# Designing a minibinder against D-alanyl-D-alanine dipeptidase

Target, D-alanyl-D-alanine dipeptidase from Pseudomonadota: MHAPLRPVRHHAVDIRLAYATPDNFTGQVIYEDVPAMLHHHAADALDRAAERAWAQGWRIGLLDAYRPGAAQERLWSIRPDPMYVADPAIGSDHTRGIAVDVTLIDAGGMVLDMGSDFDEASERSHHGYAGLDPVALHNRTTLLTLMEEAGFCRHPYEWWHYALPAAQSYPLLHTIGAY

Starting binder: MSPRDRALLERLNEIMERLIEAARSGRYDAADEQIFQRVVRSVEARGFADDPEWQRLYREALRALGR

Co-folded model of the target and the binder:
Amino acid sequence: MHAPLRPVRHHAVDIRLAYATPDNFTGQVIYEDVPAMLHHHAADALDRAAERAWAQGWRIGLLDAYRPGAAQERLWSIRPDPMYVADPAIGSDHTRGIAVDVTLIDAGGMVLDMGSDFDEASERSHHGYAGLDPVALHNRTTLLTLMEEAGFCRHPYEWWHYALPAAQSYPLLHTIGAY
Amino acid sequence: MSPRDRALLERLNEIMERLIEAARSGRYDAADEQIFQRVVRSVEARGFADDPEWQRLYREALRALGR
């Protein structure tokens, strides 16, 4: 009967939830009063990645974290494409609280060039994209190293998306208070 | 089948076709496996598993993957 979600709070994590503003692929505010939360296993891993990023002069920009079940359904209704939005019928790792969408931010507060926009549904967003500018490739590699050394696994088609392994060990948490 | 369900099934079939091509060309990796598992789970959860075109593609994928 324990609530597994905890708030994200670390001095090197810059919370910039894309779905709390209209600045996302939908053009709509999706999150109304949804705080940045994670399953405590993922929150601990993010803290490790953030501490390592800080030591190298970076901050992690947190673009998404826990996503309530209702928000997942709304995203699906806008883009019902399983390549880019997890089918609510099987659930999203965001709704399990174990996935984050992240970028890097420099000491001056500028978001680093990653070669494509957050949520850009194109091959330019794939980790294996051969046409990536060398600066963007370096920045993606830096992020990848930080996240994978902290215990996350990358999404092959989304340079921003990382999740803990063994998702089947983490039930869907439809609301913040769910067990 | 509703038009929305038909459109989703067509997209799932398209993704499976890409995975089959990756397997046949020797470019199928762990990331493709994650997508394969997601597609199969979506088809099952949505009740599409008996669709003849899906069945054909699924069997073709298993053959291409040596399964």

All structures here were computed rather than measured, so every effect on binding is a prediction.

## 1. L8E, R11A and R46M

The interaction made by the L8E, R11A, R46M candidate was predicted to be far weaker than that of the starting design, our template. Binder L8 had rested against target W76, while binder R11 and R46 had formed salt bridges with target D81 and D87, respectively. The candidate could not be placed reliably. Losing hydrophobic contact and charge pairing probably both mattered, but the mutations' effects could not be separated.

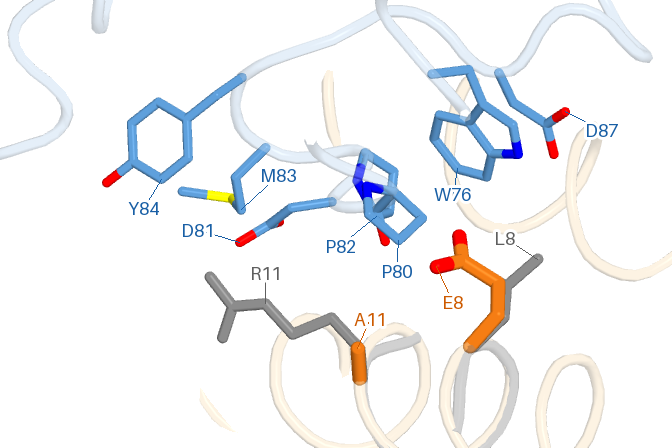
L8E and R11A overlaid on the template's pose near target W76 and D81, with old side chains gray, new ones orange and target residues blue. Throughout, dashed lines are the polar contacts of just the one model drawn; a bond that most other predictions lack is treated as absent in the text.

## 2. R11W, R38G and A45L

Together, R11W, R38G and A45L seemed to hurt modeled binding badly. The template's R11 had paired with target D81, its R38 had contacted target I90 and hydrogen-bonded to target H155, and its A45 had touched target A89. No dependable complex emerged. Tryptophan and glycine cannot supply arginine's charge, and leucine may have been too bulky, though no single cause was isolated.

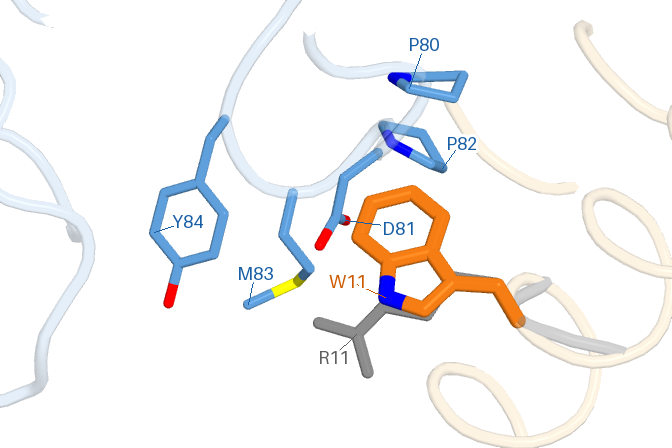
R11W overlaid on the template's pose, beside target D81, P82 and M83.

## 3. R46E

With R46E in place, predicted engagement of the target was far worse than with the template. Binder R46 had bridged to target D87 and leaned against target A89, whereas the candidate had no convincing placement. Glutamate probably turned attraction to the aspartate into repulsion.

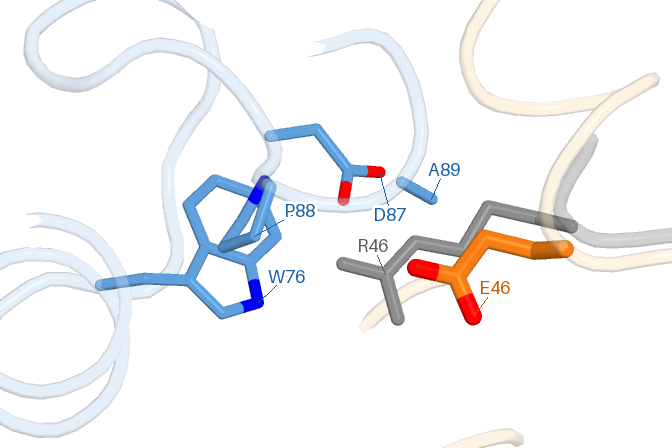
R46E with target D87, P88 and A89.

## 4. R4V, R11Y and R38L

For the R4V, R11Y, R38L candidate, computed affinity was far lower than the template's. Binder R4 had only grazed target W76, but the other two arginines had provided the salt bridge to target D81 and the hydrogen bond to target H155. The new binding mode was uncertain, and losing those polar links was a plausible but unproven cause.

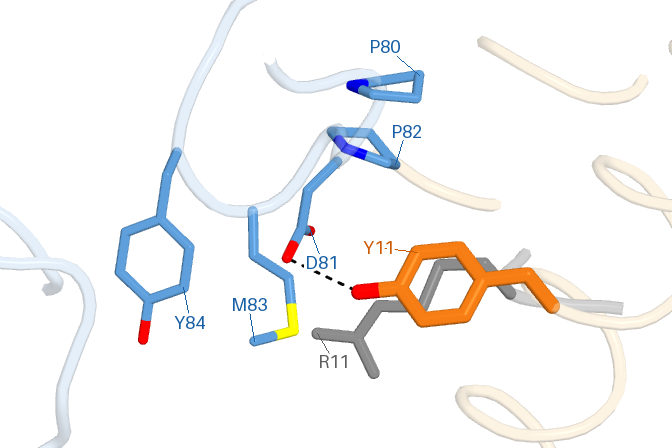
R11Y beside target P80 through Y84.

## 5. S42D

S42D was predicted to make a much looser binder than the template. Binder S42 had sat against target D87 and hydrogen-bonded to it. The candidate found no trustworthy position, presumably because aspartate brought one negative charge directly up to another.

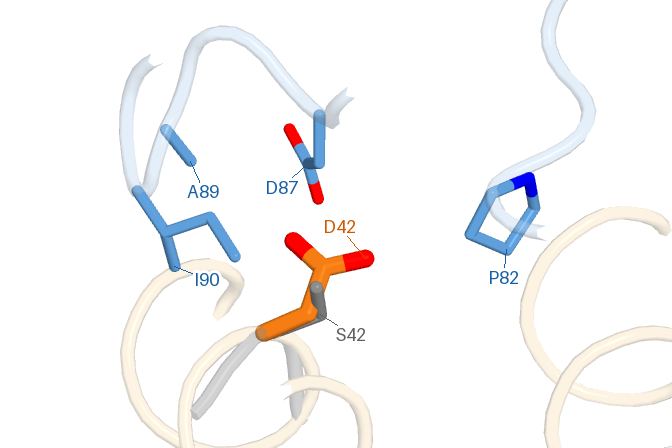
S42D overlaid on the template's pose, near target D87 and I90.

## 6. A31F

The modeled interaction of the A31F candidate lost a great deal of strength against the template. Binder A31 had made no consistent target contact, and F31 could not be located with confidence, so contacts did not explain the loss. The position may have had little room for a ring.

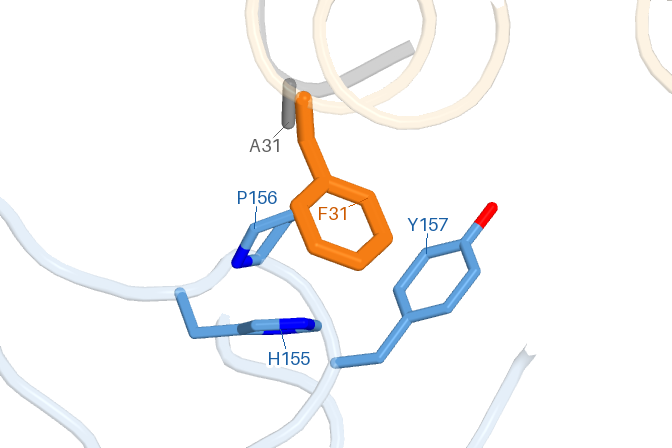
A31F overlaid on the template's pose, near target H155, P156 and Y157.

## 7. R4K

R4K seemed roughly neutral for predicted binding, and the template was retained. Binder R4 had brushed target W76, while K4 made no lasting contact. Elsewhere, binder Q34 met target P156, and binder R41 was no longer close to target R96. A peripheral position apparently tolerated this charge-preserving swap.

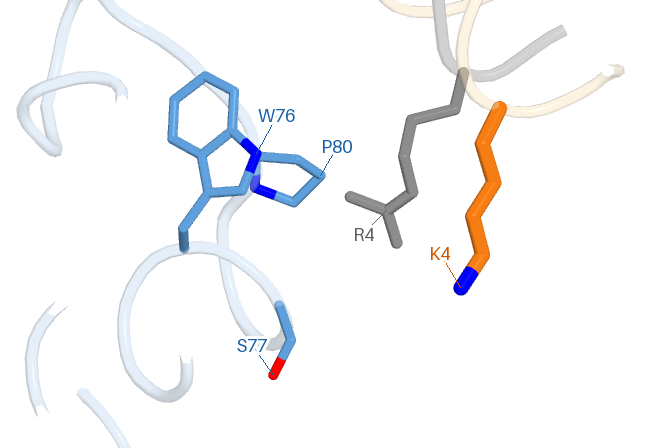
R4K with target W76, S77 and P80.

## 8. R41E

With R41E, the binder was expected to engage the target far less well than the template did. Binder R41 had lain against target I90, near the positive charge of target R96. Reversing its charge might have relieved repulsion, yet no reliable complex formed. Simple charge matching did not account for this result.

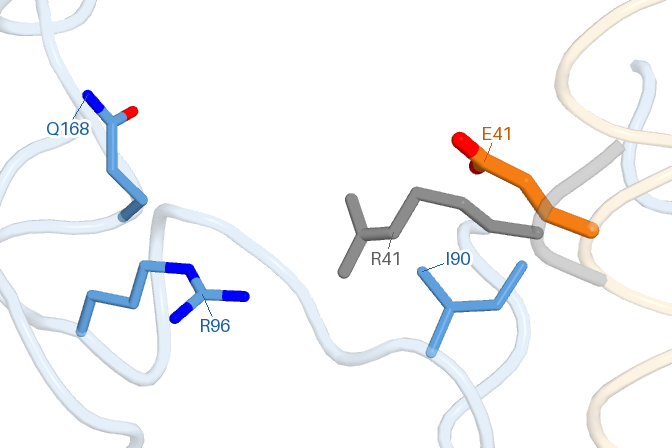
R41E with target I90, R96 and Q168.

## 9. S42M

The S42M candidate had higher predicted affinity than the template and replaced it. Serine's hydrogen bond to target D87 gave way to methionine contacts with target P82, D87 and I90. A flexible, nonpolar chain plausibly suited the proline and isoleucine surfaces.

Other contacts shifted too. Binder R11 reached target P82 and M83, and binder R18 also met that methionine, while binder R41 and A45 eased away from target I90 and A89.

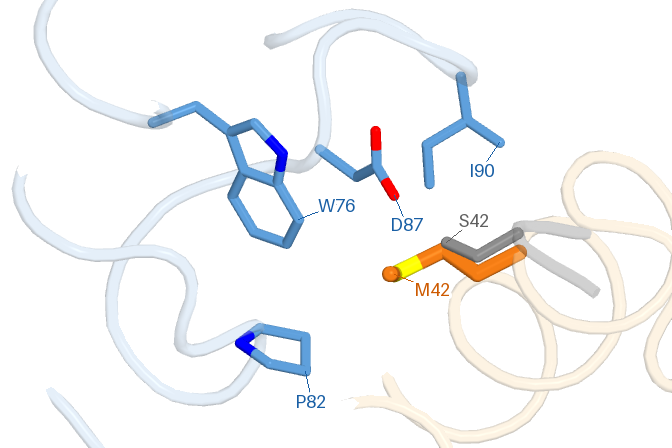
S42M among target W76, P82, D87 and I90.

## 10. R38L

R38L made for a looser binder in the prediction, so the S42M template stayed. Binder L38 kept arginine's contact with target I90 but lost its hydrogen bond to target H155. Binder I35 gained contact with target M83, while binder R11 and I15 lost some packing around target P82. The position seemed to benefit from a polar tip, which leucine lacks.

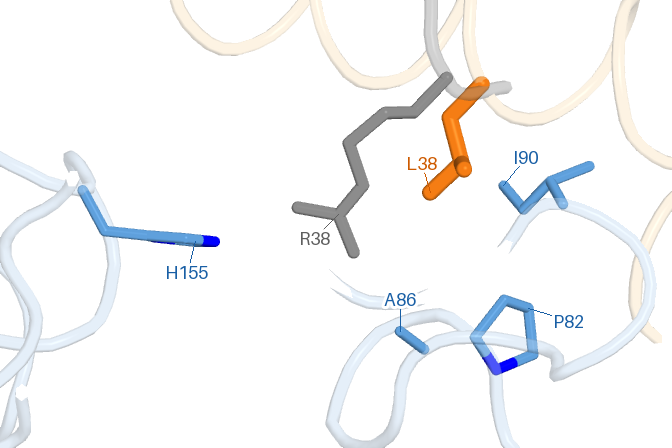
R38L with target I90 and H155.

## 11. D32F

The computed interaction of the D32F candidate gained strength over the template, and the mutation was carried forward alongside S42M. Binder D32 had scarcely reached target P156, whereas F32 settled against it. Aromatic faces pair well with proline rings, which likely explained the gain.

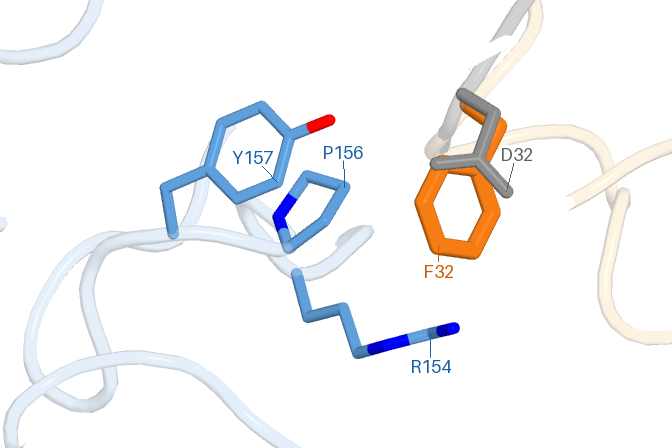
D32F beside target R154, P156 and Y157.

## 12. F32Q

F32Q appeared to damage predicted binding severely relative to the new template. It removed the ring that had covered target P156, and no credible arrangement remained. Glutamine was probably a poor partner for proline, although that did not explain why the earlier aspartate had been tolerated.

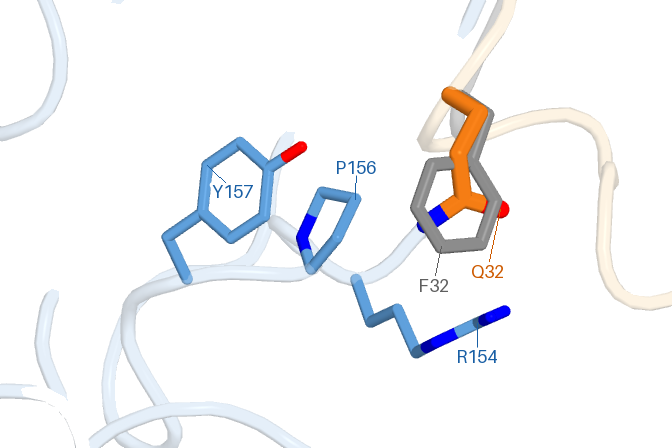
F32Q overlaid on the template's pose, near target R154, P156 and Y157.

## 13. R41N

With R41N in place, modeled engagement fell far below the template's. Binder R41 had only skimmed target I90, yet the candidate's placement became unreliable. As with glutamate, the contacts left the loss unexplained. Arginine may have supported the binder's second helix, since it favors helices more than asparagine does.

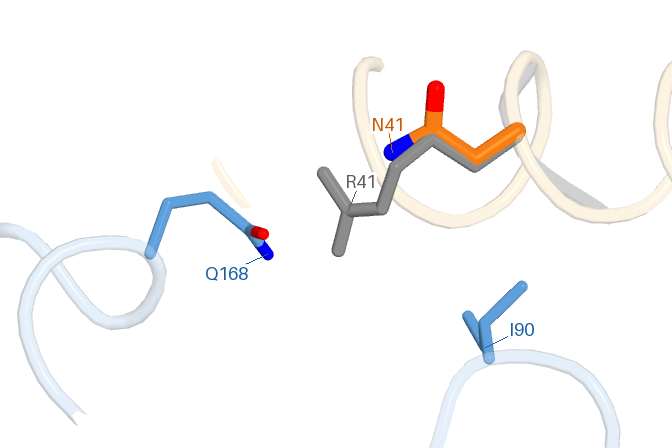
R41N with target I90 and Q168.

## 14. M42F

Predicted affinity for the M42F candidate was much lower than the template's. Binder M42 had fitted among target P82, D87 and I90, but phenylalanine yielded no well-defined complex. Since both serine and methionine had been accommodated, the rigid, bulky ring was the likely problem.

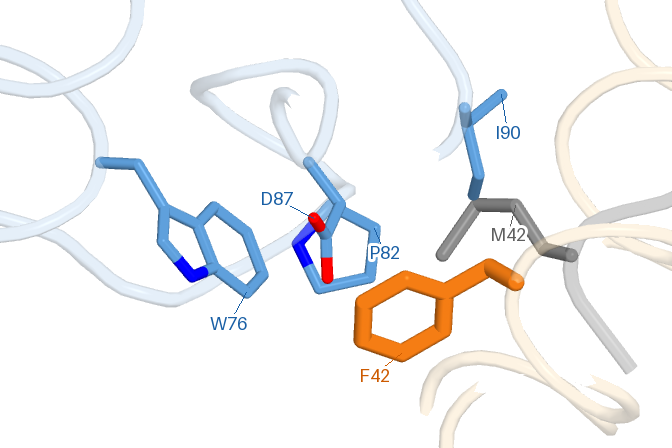
M42F among target W76, P82, D87 and I90.

## 15. D29T, A31Q and A45G

D29T, A31Q and A45G were together expected to give a far looser binder than the template. Binder D29 had formed a salt bridge with target R154, binder A31 had nestled against target R154 and P156, and binder A45 had lightly touched target A89 and I90.

The candidate adopted a different pose, in which its Q31 met target V135 and its T29 and G45 had no stable partners. The lost charge, added bulk or helix-weakening glycine could each have contributed.

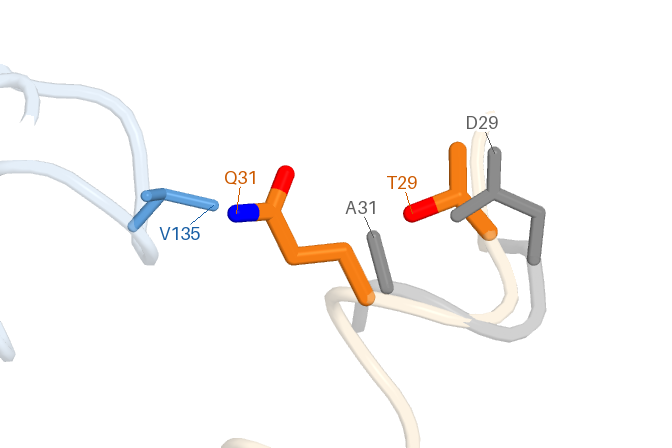
A31Q and D29T near target V135, with the old binder overlaid on the new pose.

## 16. I35F

The interaction made by the I35F candidate was predicted to be stronger than the template's, and it became the new template. Binder I35 had contacted target H155 and P156. F35 kept both and added target Y157, suggesting that an aromatic side chain better covered this ring-rich loop.

Binder Q34 also gained contact with target C153, while binder R11 and R18 left target M83 and binder A31 left target P156.

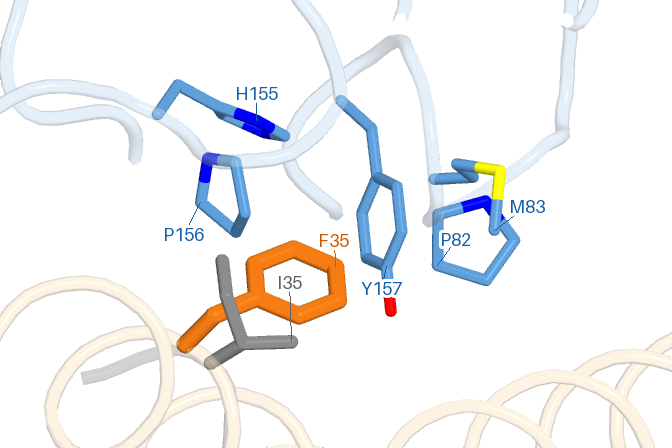
I35F with target M83, H155, P156 and Y157.

## 17. R18E, R38Q and M42S

R18E, R38Q and M42S together seemed to help modeled binding relative to the template, and all were kept. Binder R18 and R38 had by then formed salt bridges with target E123 and D93. In their place, E18 only brushed target M83 and Y157, and Q38 lay against target I90.

Restoring binder S42 gave up methionine's contacts with target W76 and P82, kept those with target D87 and I90, and recovered the hydrogen bond to that aspartate. Binder F35 and A45 gained contact with target M83 and A89, respectively, while binder R11 lost target P82. The gains may have outweighed the lost salt bridges, but no mutation could be credited individually. When exchanged alone earlier, methionine had fared better than serine.

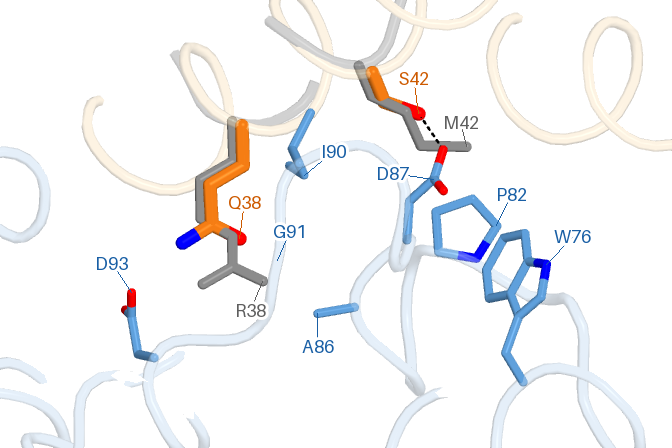
M42S and R38Q with target P82, D87, I90 and D93.

## What this target wants from a binder

Candidate 17 was the best overall, with predicted binding far better than the starting design's. It differed from the start by R18E, D32F, I35F and R38Q.

Final binder: MSPRDRALLERLNEIMEELIEAARSGRYDAAFEQFFQQVVRSVEARGFADDPEWQRLYREALRALGR

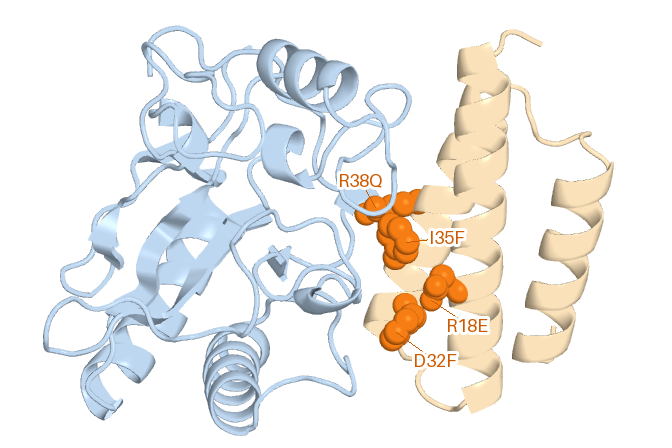
The final complex, with the target pale blue, the binder pale orange and side chains that differ from the start as orange spheres.

On the binder's first helix, the predictions favored designs with aliphatic L8, L12 and I15 over the target's W76, P82 and M83. They also favored positive partners for the target's aspartates, with binder R11 facing target D81 and binder R46 facing target D87. Of these positions, only 46 was tested alone.

Aromatic residues at binder positions 32 and 35 each improved predicted binding, apparently by covering the target loop around P156. Nearby, the binder's acidic D29 and small A31 met target R154. Along target D87 to I90, the better models carried serine or methionine at binder position 42, a long polar side chain at 38 and alanine at 45.

The predictions argued against acidic residues at binder positions 42 and 46, phenylalanine at 31 or 42, glutamine at 32 and leucine at 38. They also favored keeping binder R41, although its contacts did not reveal why.